# A Minibinder Against a RelE/ParE Family Toxin

The starting design was a helical minibinder of 79 residues, set against a RelE/ParE family toxin from a type II toxin-antitoxin system of the Bacteroidota/Chlorobiota group. All structures and binding outcomes described here were computed, not measured.

Target sequence: MLKVYLSPLAEKKLSLLLEFIEQQWAKKERDEFLQKVLNAFKRVATHPESCPKSDTFPNLFKCVVSKQTSFFYRFNSEELEIITVFDNRQDPHKIDSDIKKYFSQ

Starting binder sequence: MARLPEEDRERILRLIDRFVRTGNDEDARAAKEIFARYARENGDERFRRAARAAELALYFGDRSARLLAALYLRSFVNQ

Structure prediction before any mutation:
């Protein structure tokens, strides 16, 4: 299983999603969401080529966590980096813009 | 649903805090063993999930990833 790292972008997006879910619902729903995300991180860290490559960013892979949530990641022989996490209903142009900004820095 | 004794809850929280700060794998392993003991003693799947989460946390390489795992682990303690 590869070692998992969060990009600063992914950390920010996850923090916002967790805060939003807890405010709109409760800690139980936030914890259930977190469980799903962590299980998906485990799955891709164990089988890093199990998810499809991104059409827009060919060096990235896209994992679908649930109907609402996906993330982009990349990996090498030792490490897996979570690039961003997002709501599936979010504007794809905004998601792409965030990723482009992250890699231009 | 079974509750962890206060002494074990306090110990787990200290282990989690130190794990986040230092990345010391032995702290996550110690938390795992406490959860695993209560899973065995009570047959409670919640503690088995907590033990698996503590083991998974060993693979989180940066402080932000460890904070994410800690948030989830604390949810098993504060119930």
């Amino acid at each position: 299983m590869l070692k998992v790292y969060l990009s600063p972008l992914a950390e920010k997006k996850l923090s916002l999603l967790l805060e939003f879910i807890e405010q709109q619902w409760a800690k139980k729903e936030r914890d259930e969401f977190l469980q799903k995300v962590l299980n998906a991180f485990k799955r891709v860290a164990t089988h890093p080529e199990s998810c499809p490559k991104s059409d827009t960013f060919p060096n990235l892979f896209k994992c679908v966590v649930s109907k609402q949530t996906s993330f982009f990641y990349r990996f090498n022989s030792e490490e897996l980096e979570i690039i961003t996490v997002f709501d599936n209903r979010q504007d794809p142009h905004k998601i792409d813009s965030d990723i482009k900004k992250y890699f231009s820095q | 649903m079974a509750r962890l004794p206060e002494e074990d809850r306090e110990r787990i929280l200290r282990l989690i805090d130190r794990f986040v700060r230092t990345g010391n794998d032995e702290d996550a392993r110690a938390a795992k063993e406490i959860f695993a003991r209560y899973a065995r003693e009570n047959g409670d799947e919640r503690f088995r999930r907590a033990a698996r989460a503590a083991e998974l946390a060993l693979y989180f390489g940066d402080r932000s990833a460890r904070l994410l795992a800690a948030l989830y682990l604390r949810s098993f303690v504060n119930q």

The end of the binder's third helix and the following loop lay along a target strand. Binder Tyr59 and Gly61 formed backbone hydrogen bonds with target Val4, while binder Asp62 bonded to the backbone of target Leu6. Binder Leu56, Phe60, Leu68, Leu71 and Tyr72 covered a largely nonpolar helical face around target Leu34 and Leu38.

Each mutant was made from, and compared with, the best design so far, called the template.

## The strand edge and its neighboring helix

With Asp62Arg, the binder was predicted to grip the target far worse. Asp62 had rested against target Tyr5 while bonding to the Leu6 backbone, and the mutant had no reliable pose. Arginine was probably too long for this close approach.

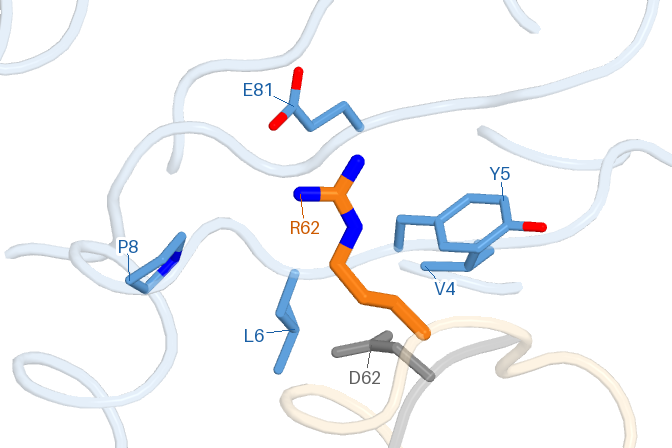
Asp62Arg, with the old side chain gray, the new one orange, and target residues including Tyr5 and Leu6 blue. Each close-up shows one of several predicted models, with close polar atoms joined by dashes; the text goes by what most predictions agree on, which may be fewer bonds.

Computed binding by the Tyr72Arg mutant trailed far behind the template's. Tyrosine had covered target Leu34, Gln35 and Leu38 and hydrogen-bonded to Gln35. No dependable placement remained, suggesting that a flexible, charged chain was a poor substitute for a ring over the leucines.

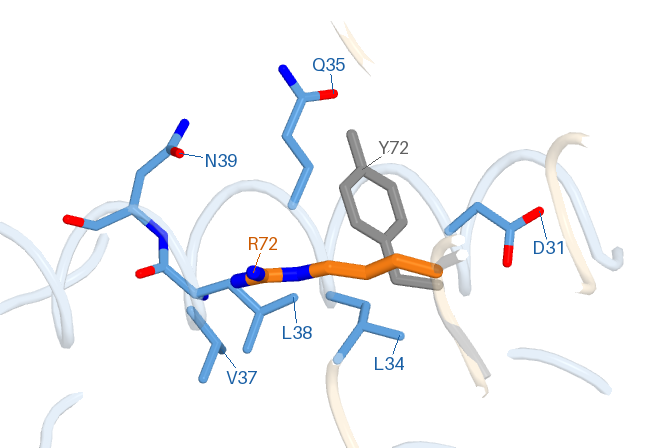
Tyr72Arg laid onto the template's pose, beside target Leu34, Gln35 and Leu38.

The model suggested that Tyr59Asp left affinity far lower. Besides its backbone bond, Tyr59 had leaned on target Met1. The mutant's position was uncertain, but a short, charged side chain plausibly offered methionine too little nonpolar surface.

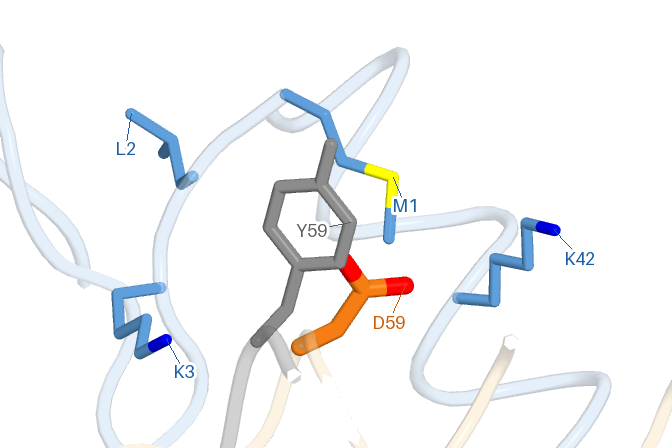
Tyr59Asp near target Met1, Lys3 and Lys42.

With Tyr59Glu/Asp62Thr, the predicted grip was much weaker. Both original residues had bonded to the target strand, and no convincing complex emerged without them. Either edit could have been responsible.

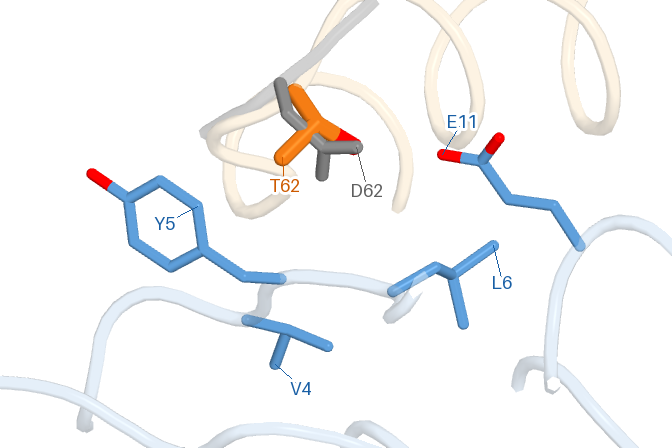
Asp62Thr beside target Val4, Tyr5 and Leu6.

Modelled binding by Phe60Arg/Asp62Ser fell far short of the template's. Phe60 had bridged target Val4 and Leu38, a nonpolar setting likely to resist a charge. With no trustworthy pose and Asp62 also replaced, the cause remained open.

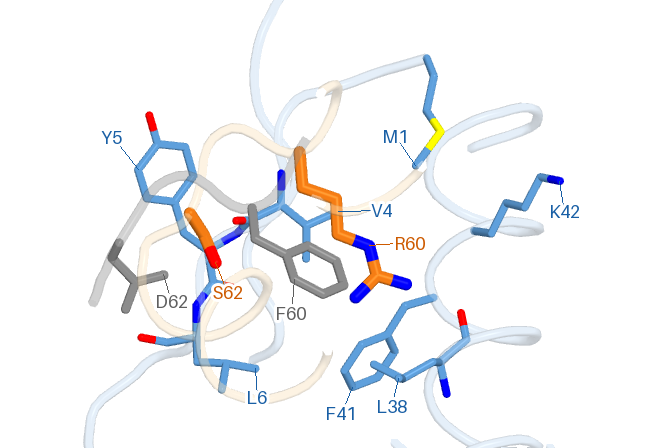
Phe60Arg/Asp62Ser laid onto the template's pose, near target Val4, Tyr5, Leu6 and Leu38.

## Around target Leu38 and Met1

The model put affinity far lower after Leu56Pro/Leu68Val. Both leucines had touched target Leu38, with Leu56 also reaching Met1 and Lys42, and Leu68 reaching Leu34. The mutant found no clear seat. Proline may have distorted the third helix, or valine may have been too short.

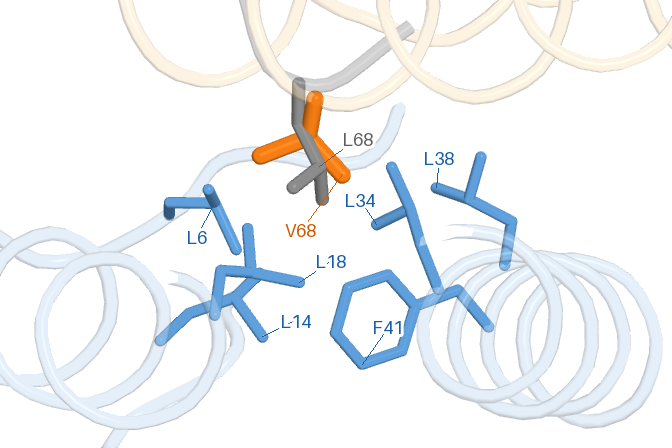
Leu68Val among target Leu6, Leu34, Leu38 and Phe41.

With Leu56Ala/Ser64Gln, the binder was expected to hold far less well. Alanine removed most of the side chain that met target Leu38, while glutamine replaced a serine hydrogen-bonded to target Glu11. No reliable pose showed which mattered, and the starting design remained the template.

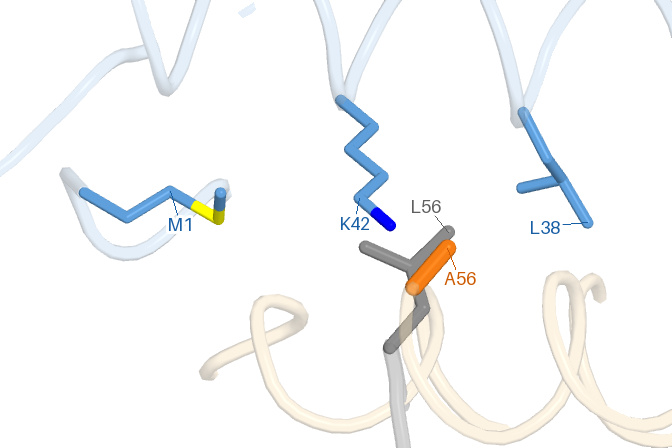
Leu56Ala facing target Met1, Leu38 and Lys42.

Predicted binding by the Tyr59His mutant surpassed that of the template. Histidine kept both the contact with target Met1 and the backbone bond to Val4, so the contacts did not explain the gain. This mutant became the template.

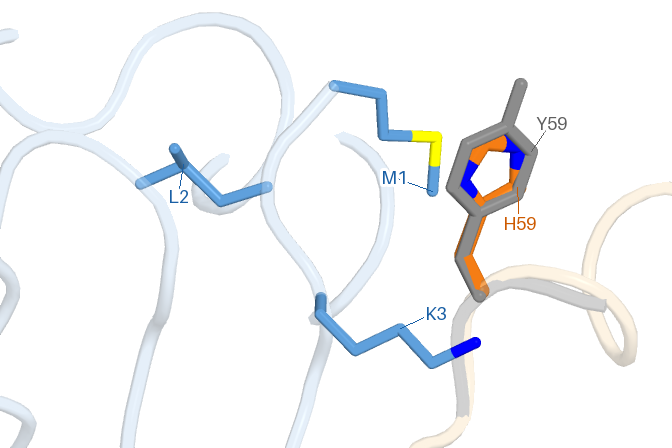
Tyr59His beside target Met1, Leu2 and Lys3.

## The binder's fourth helix

The model suggested that Tyr72Trp lowered affinity. Tryptophan still covered target Leu34, Gln35 and Leu38, and it made a hydrogen bond to Gln35 that tyrosine lacked in the current template. The larger ring may have fitted less comfortably, though the contacts revealed no defect.

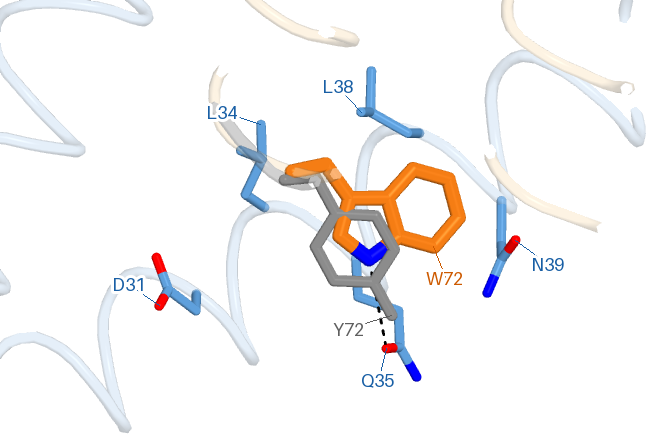
Tyr72Trp against target Leu34, Gln35 and Leu38.

With His59Glu/Ala65Trp, the computed grip was far poorer. His59 had met target Met1, while Ala65 had only grazed Val4 and Leu6. The mutant could not be placed with confidence. Tryptophan may have crowded the strand, although every mutant with an acid at binder position 59 fared badly.

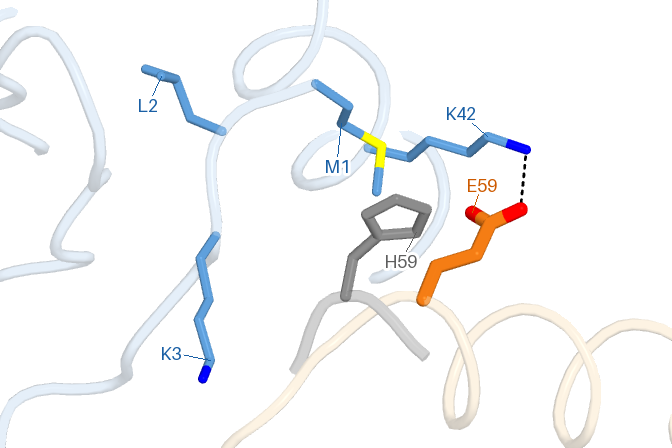
His59Glu near target Met1, Lys3 and Lys42.

Expected binding by Leu71Met/Ser75Asn lagged far behind the template's. Leu71 had lain against target Arg30 and Leu34, and Ser75 against Asp31. Although chemically mild, the two edits left no dependable pose, and neither could be singled out.

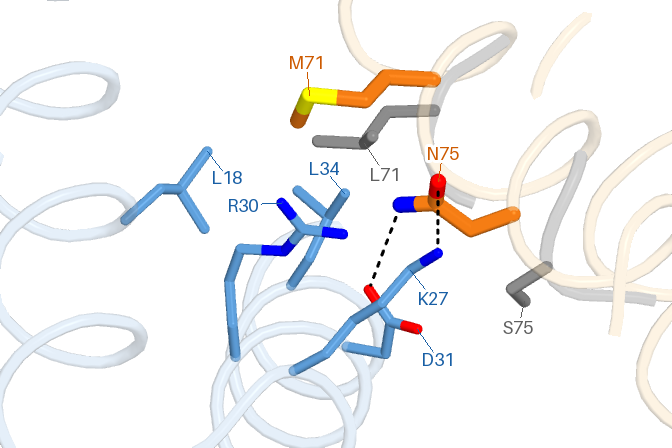
Leu71Met/Ser75Asn opposite target Arg30, Asp31 and Leu34.

The model indicated higher affinity after Ser64Pro/Leu67Arg. Proline gave up serine's hydrogen bond to target Glu11 but still touched Leu6 and Glu11. Arg67 formed a salt bridge with that glutamate, where leucine had made no steady contact. Charge pairing may have helped, as may proline's rigidity near the start of a helix. Both edits were carried forward.

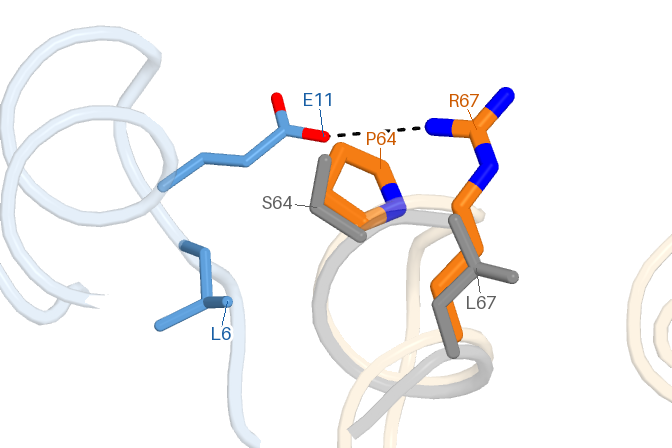
Ser64Pro/Leu67Arg beside target Leu6 and Glu11.

## The target's amino terminus and the periphery

With His59Tyr/Ser75Gly, the binder was predicted to grip worse. Tyrosine retained histidine's contacts with target Met1 and Val4, while glycine scarcely reached Asp31, which serine had touched. The earlier preference for histidine suggested that the reversal contributed, though glycine might also have loosened the helix.

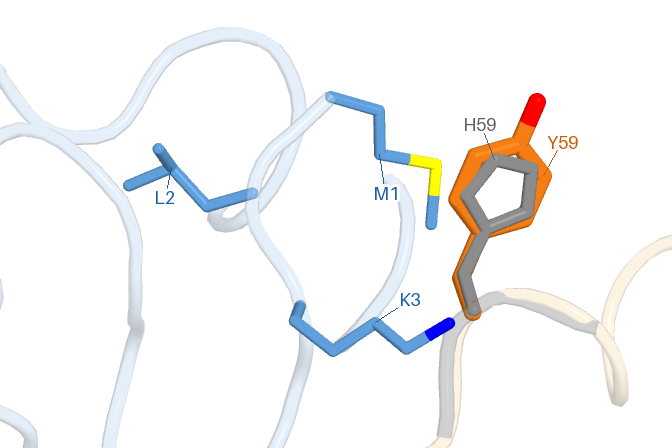
His59Tyr near target Met1, Leu2 and Lys3.

Modelled binding by His59Ile/Asp62Asn exceeded the template's. Isoleucine preserved the backbone bond and extended its packing from target Met1 to Val4 and Lys42. Asparagine, similar in size to aspartate, kept the contacts with target Tyr5 and Leu6. Elsewhere, binder Phe60 gained contact with target Phe41 as binder Leu68 lost it, and binder Ser75 left target Asp31. Broader nonpolar packing was a plausible cause, but neither edit was tested alone. Both entered the template.

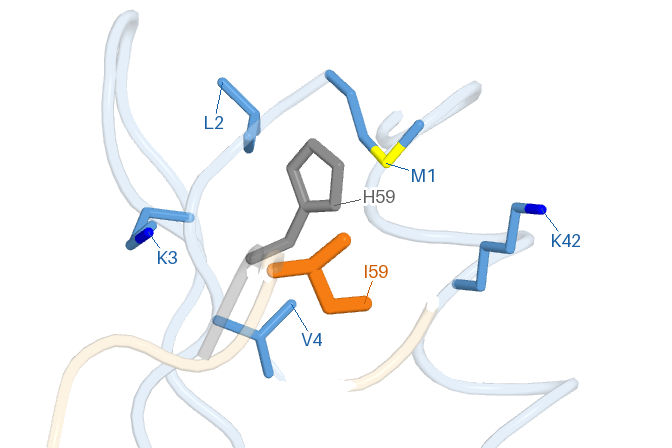
His59Ile among target Met1, Val4 and Lys42.

The model suggested that Arg49His/Gly61Pro left affinity lower than before. Binder position 49 made no steady target contact in either form. Proline touched target Lys3 and Tyr5, but glycine's backbone bond to Val4 disappeared, as did binder Ile59's contact with target Lys42. Proline lacks a backbone amide hydrogen, making disrupted strand pairing the likeliest explanation.

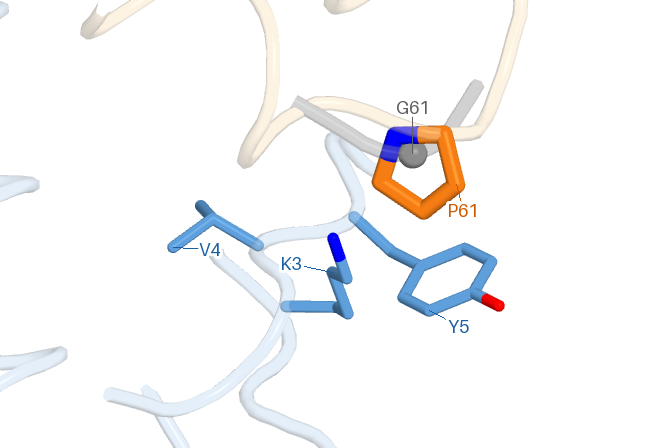
Gly61Pro along target Lys3, Val4 and Tyr5.

With Asp27Leu/Arg52Asp, the predicted grip was about the same. Neither binder position engaged the target steadily before or after, which probably explained the indifference to their charges. The template was retained.

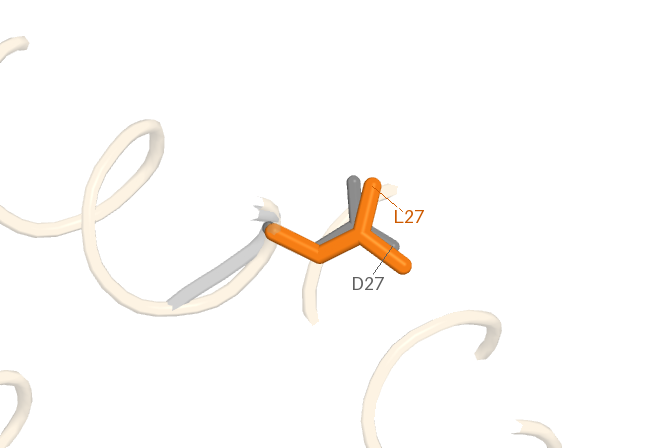
Asp27Leu, with no target residue close enough to be drawn.

## The interface as a whole

The best design carried Tyr59Ile/Asp62Asn/Ser64Pro/Leu67Arg. It was predicted to bind far better than the starting design, with a confidently modelled interface.

Final binder sequence: MARLPEEDRERILRLIDRFVRTGNDEDARAAKEIFARYARENGDERFRRAARAAELALIFGNRPARRLAALYLRSFVNQ

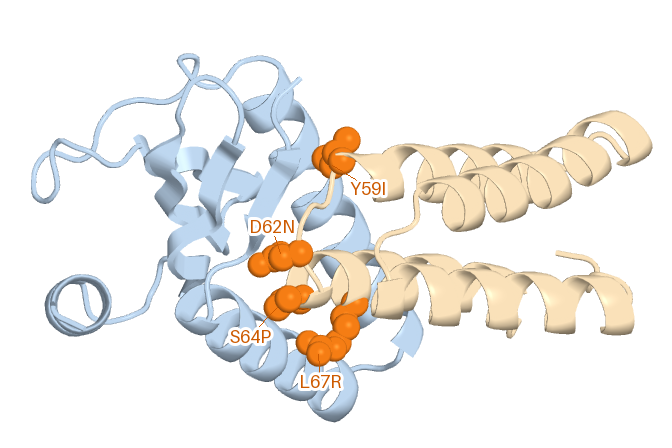
The final complex, with the target pale blue, the binder pale orange, and side chains differing from the start as orange spheres.

Along the target strand, the predictions favored backbone bonds from binder positions 59 and 61 to Val4, with glycine at 61. Position 59 suited an uncharged side chain able to cover target Met1, and position 62 a short polar one bonding to the Leu6 backbone. Isoleucine and asparagine were the best pairing tried.

Over target Leu34 and Leu38, the predictions favored keeping binder leucines at 56, 68 and 71, phenylalanine at 60 and tyrosine at 72, although only the last was varied alone. At the rim, they favored binder Pro64 together with Arg67 facing target Glu11. Binder Asp25 also paired with target Lys3, though its importance was untested.

They disfavored acids at binder position 59, arginine at 62 or 72, and tryptophan at 72. On the weaker evidence of paired edits, they also argued against proline at 56 or 61, arginine at 60, a bulky ring at 65, and shortening the leucines that covered target Leu38.